# Fitting a nanobody to a strand surface of polygalacturonase

How do you grip a row of protein strands where greasy side chains sit right beside charged ones? A binder has to cover valine, isoleucine and tryptophan while leaving the neighbouring acids, amides and arginines with either water or a polar partner. That is the problem posed by our site on a flowering-plant polygalacturonase.

The target sequence is: MLLNILAFFWVLISLNLRPGKKRHHNIFPILFLCADSSTNVCIEDVYIESGDDLVAVKSGWDQYGIKMAQPSSNIIVRGVSGTTPTCSGVGIGSEMSGGIFNVTIEDLNVWDSAAGVRIKTDKGRGGYIANITVRHIVMERVKIPLRISTGSNDHPDERWDPKAIPIVKGISISDVICSNSTKAPRFQGIEEAPFSGLCMKNINILGLKSSAIWHCEFVSGSAGDVFPAPCPQLQNNISASSCSNI

The starting nanobody is: QVQLQESGGGLVQAGGSLRLSCAASGGTFILYNMGWFRQAPGKEREFVAASGPFPDRTYYADSVRGRFTISRDNAKNTVYLEMNSLKPEDTAVYYCAATFRAGSKIRRPEYIDFWGQGTQVTVSS

Structure prediction before any mutation:
């Protein structure tokens, strides 16, 4: 039995040695902070340089995570600074099969990284990601500032269930400044259960080429004061949607 | 590579007011936490106030809360400290500070990335 009680983790370090292709000329293990099937966790005031997500939130993988049904919840990630050339400042998932809800990410300063905030899943994960609040994010030279997408098609074995569709809803993102990114945000949902309740306010992604536009597929939500303008799927009236409380 | 230049220090009578300015060059100003520290003779450098990139993220030492106001003008790459109801114990060299770090440790001098040269504030009784 793993404890789901409050863990004010001083540092949750996972050593993850990646064989094969080198992405850096770095010989150190990949270190990151991970809240996995944990509740009432506060990760704050940390500085991390890593080749993996600086902070990760997870709750189990495919059928095994679904069966265990131990969510990660009531998690605060606050005051994180760092760089991860190949991964994200904060990553939620892709192992989210036990559920993830009530996560707050705030005061995140990320540079020279592949992404700022990334929420990742795919068919087979089941579970849910709900009630996620992201605010006060500062980024410089981040390839894709905000990413909510499928594409996590790795599975623990051949017995995963492709009909186990994750539910992703109720994600609020506000107060974001990004400079010198190369791509616009990418939001790619699932046709069978589109990502919904995506609420965005006061987001400024500066210095993008005019050809860099938001990518949206099987998502819906609302936006106010977002530059560059997001895709139409995210331009519903914010006062008339589930985003009224942002 | 951020460079910080303070101005506005001087001599003022107790109960008076003074406005400090800090012009920043280099780097991308709008991304930094900007702030003020001070150092009185024989004491350690201490936190006074900070302003993050977002308007609702301002921070004050307890000793100055309600008397000092930090603000920033992103168009001029400048941060200000309005000091009202000045007391003799406010006498110090005031330093502008900048960091790309987030979190509460920005109030600690050892986590500041860039310092200005300092400007003297003297409050006479």
């Amino acid at each position: 039995m793993l404890l789901n009680i409050l863990a004010f983790f001083w540092v949750l370090i996972s050593l993850n040695l990646r064989p094969g292709k080198k992405r850096h000329h770095n010989i150190f293990p990949i270190l990151f902070l991970c809240a996995d099937s944990s509740t009432n966790v506060c990760i704050e005031d940390v500085y991390i340089e890593s080749g993996d997500d600086l902070v990760a939130v997870k709750s189990g993988w495919d059928q095994y995570g679904i069966k265990m049904a131990q969510p990660s919840s009531n998690i605060i990630v606050r005051g994180v600074s760092g760089t991860t050339p190949t991964c994200s400042g904060v990553g939620i998932g892709s192992e989210m099969s036990g559920g993830i809800f009530n996560v707050t990410i705030e005061d995140l300063n990320v540079w020279d990284s592949a992404a700022g905030v990334r929420i990742k899943t795919d068919k087979g994960r089941g579970g849910y990601i709900a009630n996620i609040t992201v605010r006060h994010i500062v980024m410089e030279r981040v390839k894709i500032p905000l990413r909510i997408s499928t594409g996590s098609n790795d599975h623990p074995d051949e017995r995963w269930d492709p009909k186990a569709i994750p539910i992703v809803k109720g994600i609020s993102i506000s107060d974001v400044i990004c400079s010198n990114s190369t791509k616009a945000p990418r939001f790619q949902g699932i046709e069978e259960a589109p990502f919904s309740g995506l609420c965005m306010k006061n987001i400024n992604i500066l210095g993008l080429k005019s050809s860099a536009i938001w990518h949206c597929e099987f998502v819906s939500g609302s936006a106010g004061d977002v530059f560059p303008a997001p895709c139409p799927q995210l331009q519903n009236n914010i006062s008339a949607s589930s985003c009224s409380n942002i | 590579q951020v460079q910080l230049q303070e101005s506005g220090g001087g001599l003022v009578q107790a109960g008076g007011s003074l406005r400090l300015s800090c012009a920043a060059s280099g780097g991308t100003f709008i991304l930094y936490n900007m702030g003020w520290f001070r150092q009185a003779p024989g004491k350690e450098r201490e936190f006074v106030a900070a302003s993050g990139p977002f308007p609702d993220r301002t921070y004050y030492a307890d000793s100055v809360r309600g008397r000092f106001t930090i603000s920033r003008d992103n168009a001029k790459n400048t941060v200000y400290l309005e000091m009202n109801s000045l007391k003799p114990e406010d006498t110090a060299v005031y330093y502008c500070a900048a960091t790309f770090r987030a979190g509460s440790k920005i109030r600690r001098p050892e986590y500041i990335d860039f310092w200005g040269q300092g400007t003297q504030v003297t409050v006479s009784s």

Every structure and effect here comes from computational prediction, and no binding has been measured. Residues are numbered sequentially along each chain, without an antibody numbering scheme. In each round, a script makes substitutions in the best nanobody so far, which we call the baseline.

## Phe100 to Asn and Arg101 to Asn

We begin in the binder's CDR3, changing both Phe100 and Arg101 to Asn. Phe100 lies against target Asn109, Trp111 and Val138, with a backbone hydrogen bond to Asn109, while Arg101 rests on target Tyr47.

Predicted binding is about the same, so the baseline stays. Asn100 keeps the Trp111 contact, and Asn101 only grazes Tyr47 and Ser81. Neither large side chain seems essential.

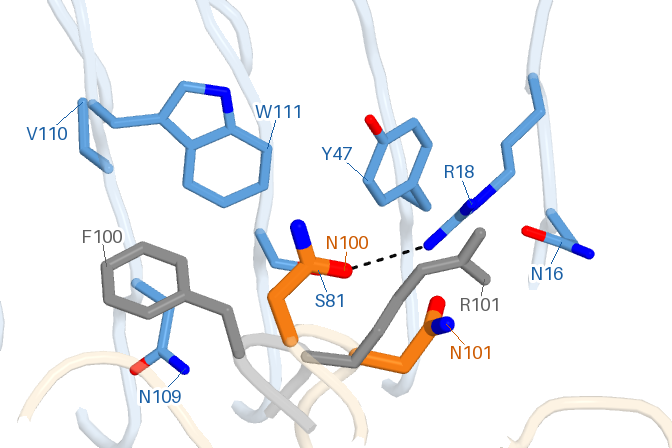
Phe100 to Asn and Arg101 to Asn, with old side chains gray, new ones orange, and target residues including Tyr47, Asn109 and Trp111 blue. The close-ups each come from a single predicted structure, whose polar contacts are dashed; the description keeps to bonds found in a majority of the models.

## Phe54 to Tyr and Gly103 to Glu

Next come Phe54 to Tyr in CDR2 and Gly103 to Glu in CDR3. Phe54 covers target His136, Val138, Asp175 and Ile177; Gly103 brushes target Asp45 and Gly79.

The pair is predicted to impair binding severely. No reliable complex emerges, so we can only infer a cause: the added hydroxyl may fit poorly, or Asp45 may repel the glutamate.

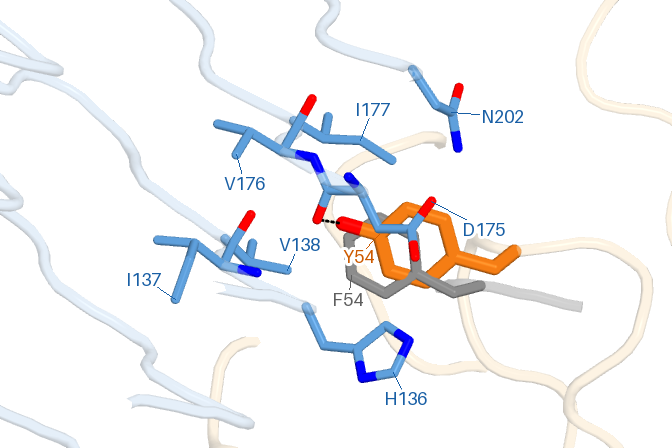
Phe54 to Tyr beside target His136, Val138, Asp175 and Ile177.

## Phe100 to Glu and Ser104 to Lys

Now we put charges into CDR3 with Phe100 to Glu and Ser104 to Lys. Phe100 contacts target Asn109, Trp111 and Val138, and Ser104 hydrogen-bonds to target Asp45.

Binding is predicted to be essentially unchanged, and we keep neither. Glu100 retains the backbone bond to Asn109 and the Trp111 contact. Lys104 gains a salt bridge to target Glu44 but gives up serine's side-chain hydrogen bond, so gains and losses may cancel.

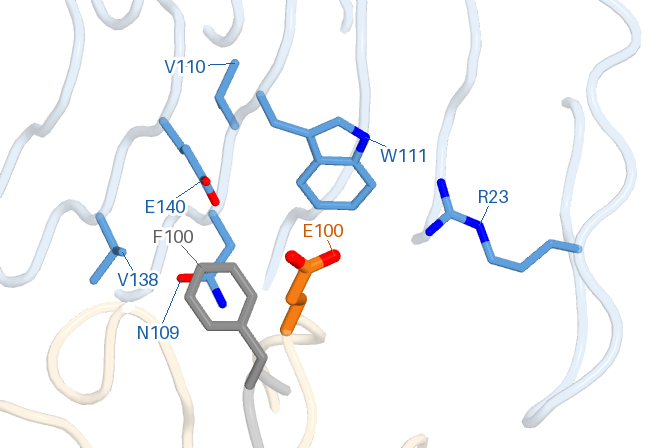
Phe100 to Glu near target Asn109, Trp111 and Val138.

## Arg57 to Glu and Ala102 to Leu

This round pairs Arg57 to Glu in CDR2 with Ala102 to Leu in CDR3. Arg57 forms a salt bridge with target Asp107 and touches His136, though it sits near the like-charged Arg135. Ala102 meets target Gly79 and Asn109, with a backbone bond to Ser81.

The variant is predicted to bind far more weakly and cannot be placed with confidence. Reversing the charge probably sets acid against acid, and leucine may be too bulky. Either could be responsible.

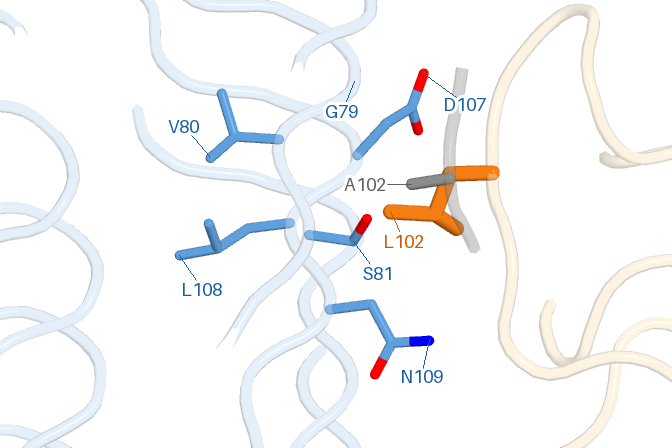
Ala102 to Leu among target Gly79, Ser81, Asp107 and Asn109.

## Ile30 to Val and Arg108 to Leu

Consider Ile30 to Val in CDR1 and Arg108 to Leu in CDR3. Ile30 only skims target Ile177 and Leu206, and Arg108 has no lasting contact with the target.

Together they are predicted to improve binding, and both enter the baseline. Neither new residue touches the target consistently, so the contacts do not explain the gain.

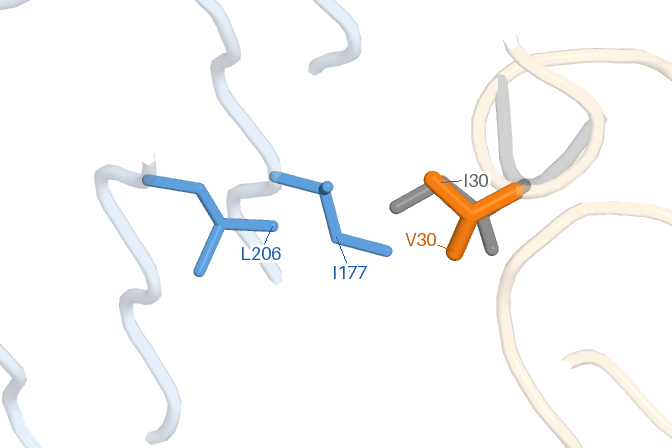
Ile30 to Val near target Ile177 and Leu206.

## Pro53 to Trp

Here we have a single substitution in CDR2, Pro53 to Trp. The proline sits against target Val138.

This design is predicted to bind more tightly and becomes the baseline. Trp53 reaches target Ile177, and CDR1 shifts its contacts: binder Thr28 meets target Glu140, Val30 takes over from Leu31 at Ile177, and Leu31 gains a backbone bond to target Asn109. Salt bridges from binder Asp56 to Arg135 and from binder Arg57 to Glu106 disappear. Better coverage of the hydrophobic patch plausibly outweighs them.

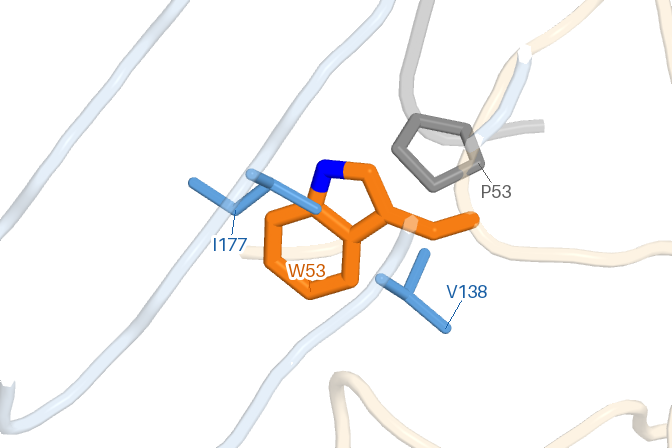
Pro53 to Trp with target Val138 and Ile177.

## Val30 to Gly

What about Val30 to Gly? In the baseline, this CDR1 valine now leans on target Val138 and Ile177.

The substitution is predicted to impair binding greatly, so valine stays. Gly30 scarcely reaches target Glu140. Binder Thr28 loses Glu140, and binder Leu31 returns to Ile177 at the expense of Asn109 and Trp111. Valine probably both covers the patch and steadies the loop, which flexible glycine would do poorly.

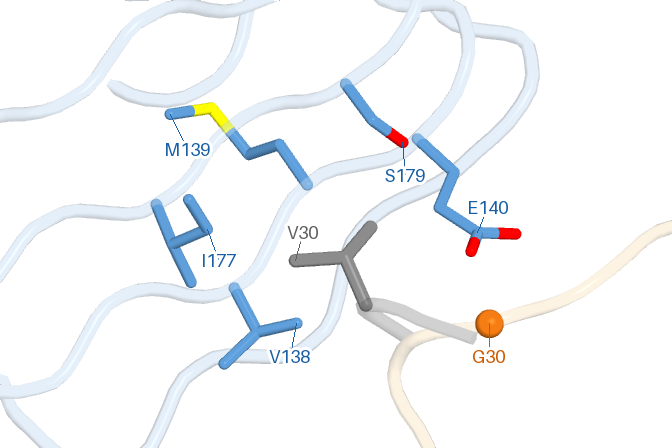
Val30 to Gly beside target Val138, Glu140 and Ile177.

## Leu31 to Pro and Lys105 to Arg

We turn to Leu31 to Pro in CDR1 and Lys105 to Arg in CDR3. Leu31 nestles among target Trp111, Val138, Met139 and Glu140 and makes its backbone bond to Asn109. Lys105 touches target Asp45.

Much weaker binding is predicted, with no dependable arrangement of the complex. Proline restricts the backbone and lacks an amide hydrogen, so it may distort CDR1, though we cannot exclude an effect of the arginine.

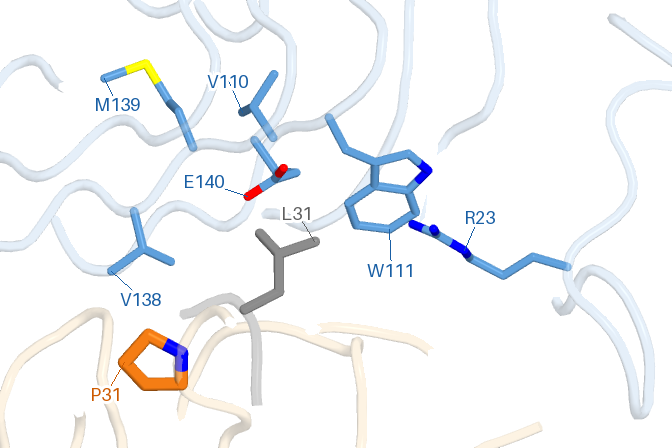
Leu31 to Pro, overlaid on the earlier design's pose, near target Trp111, Val138, Met139 and Glu140.

## Leu31 to Lys and Phe54 to Met

From the same baseline, we try Leu31 to Lys and Phe54 to Met. Leu31 occupies the patch around target Trp111 and Val138, while Phe54 spans target His136, Val138 and Asp175 through Ile177.

This pair is predicted to bind far more weakly, and its position is unresolved. Burying a charge at 31 could be costly, as could trading a flat ring for a flexible chain at 54.

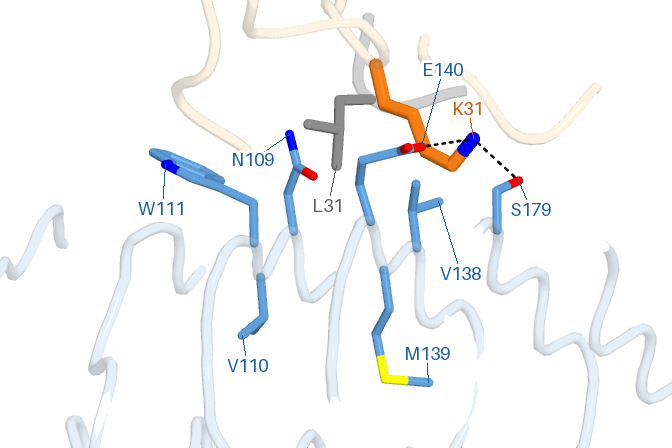
Leu31 to Lys among target Asn109, Trp111, Val138 and Glu140.

## Leu31 to Ile and Lys105 to Gly

Now take Leu31 to Ile and Lys105 to Gly. Again, the leucine contacts target Asn109, Trp111 and Val138 through Glu140, and the lysine lies against target Asp45.

The combination is predicted to improve binding, and we carry both forward. Ile31 keeps leucine's contacts, Gly105 lets go of the target, and binder Asp56 regains its salt bridge with Arg135. A branched side chain may steady CDR1, or glycine may relax CDR3; this round cannot separate the two.

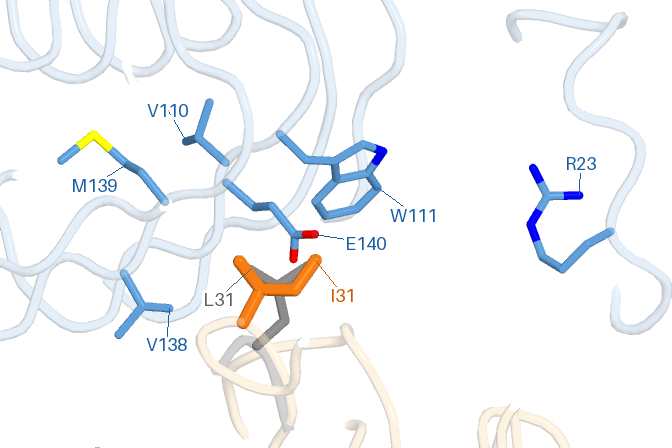
Leu31 to Ile with target Trp111, Val138, Met139 and Glu140.

## Phe54 to Val and Phe100 to Leu

Two aromatic residues become aliphatic with Phe54 to Val and Phe100 to Leu. Phe54 covers the target around Val138 and Ile177. Phe100 now touches target Tyr47 and Trp111 and has its backbone bond to Asn109.

The substitutions are predicted to impair binding sharply, leaving no trustworthy pose. Since position 100 has already tolerated losing its ring, the likelier cause is that valine is too small for position 54.

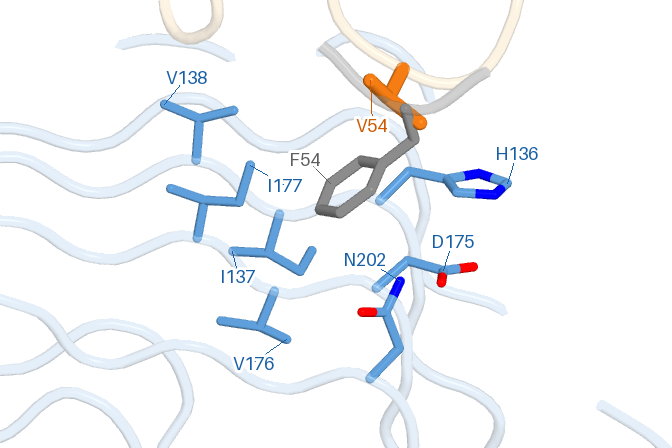
Phe54 to Val beside target His136, Val138, Asp175 and Ile177.

## Phe100 to Asn and Leu108 to Lys

Within CDR3, we combine Phe100 to Asn with Leu108 to Lys. Phe100 still contacts target Tyr47, Asn109 and Trp111, while Leu108 has no regular target partner.

The result is predicted to bind more tightly and becomes our baseline. Asn100 preserves the backbone bond to Asn109 and the Trp111 contact, Lys108 finds no stable partner, and binder Ala102 loses touch with Asn109. These contacts offer no clear explanation. Asn100 was part of a neutral pair earlier, so the accompanying substitution or the changed background may matter.

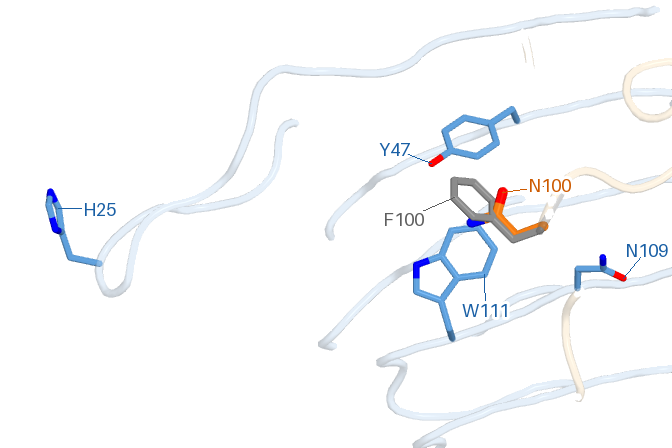
Phe100 to Asn near target Tyr47, Asn109 and Trp111.

## Ile31 to Leu and Asn100 to Leu

Next we make Ile31 to Leu and Asn100 to Leu. Both existing residues touch target Trp111 and form backbone bonds to Asn109, and Ile31 also reaches Val138 through Glu140.

The variant is predicted to bind more weakly, so the baseline holds. Both leucines keep those contacts, and the binder even adds some at Asn109 and Val138. The contacts therefore do not account for the loss.

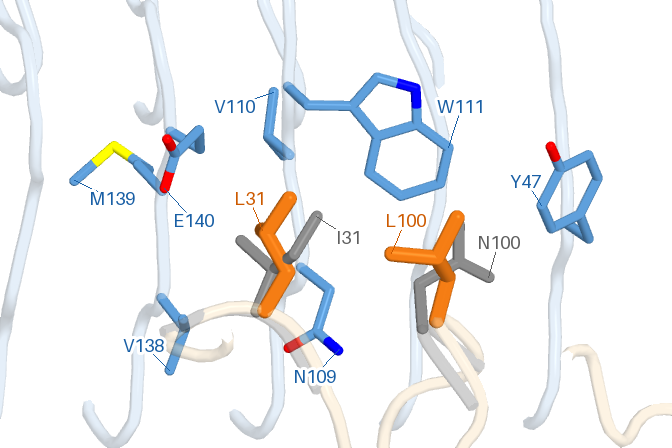
Ile31 to Leu and Asn100 to Leu around target Asn109, Trp111 and Val138.

## Ser104 to Arg

This round tests Ser104 to Arg in CDR3, where serine makes both backbone and side-chain hydrogen bonds with target Asp45.

Predicted binding hardly moves, and serine stays. Arg104 keeps the backbone bond and lies along Asp45 without forming a salt bridge, while binder Ala102 regains Asn109. The added contact may simply offset the lost hydrogen bond.

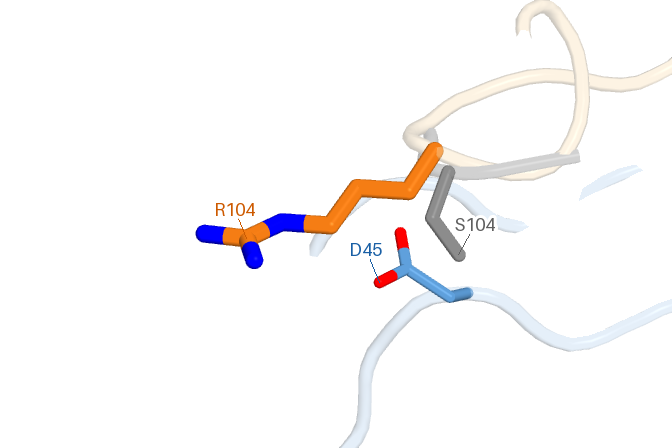
Ser104 to Arg beside target Asp45.

## What this target wants from a binder

The best design carries Ile30 to Val, Leu31 to Ile, Pro53 to Trp, Phe100 to Asn, Lys105 to Gly and Arg108 to Lys. It is predicted to bind far more tightly than the starting nanobody, with a confidently modelled interface.

Its sequence is: QVQLQESGGGLVQAGGSLRLSCAASGGTFVIYNMGWFRQAPGKEREFVAASGWFPDRTYYADSVRGRFTISRDNAKNTVYLEMNSLKPEDTAVYYCAATNRAGSGIRKPEYIDFWGQGTQVTVSS

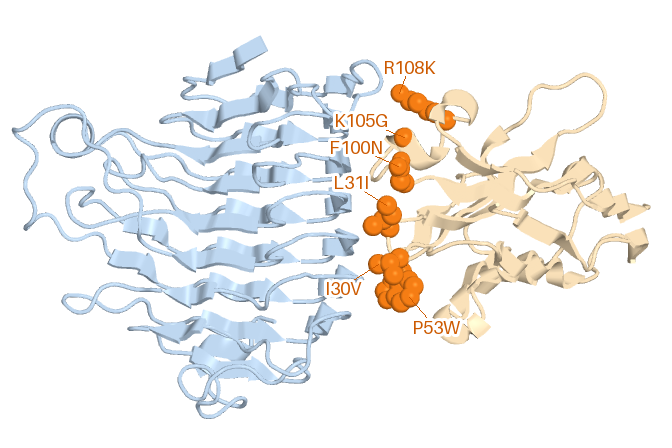
The whole final complex, with the target pale blue, the binder pale orange, and side chains that differ from the start as orange spheres.

The predictions favor a hydrophobic centre built from CDR1 and CDR2. Binder Val30 and Trp53 cover target Ile177, Ile31 sits against Trp111 and Val138, and Phe54 spans His136, Val138 and Ile177.

Around that centre, the favored design has polar partners: binder Asp56 for target Arg135, Arg57 for Asp107, and Ser104 for Asp45. CDR3 relies largely on backbone hydrogen bonds, with small residues at 102 and 103, while positions 100 and 104 accept varied side chains.

The clearest thing to avoid is glycine at 30. The predictions also disfavor proline or lysine at 31, the tested replacements for Phe54, an acid at 57 or 103, and leucine at 102, although each of those warnings comes from paired substitutions.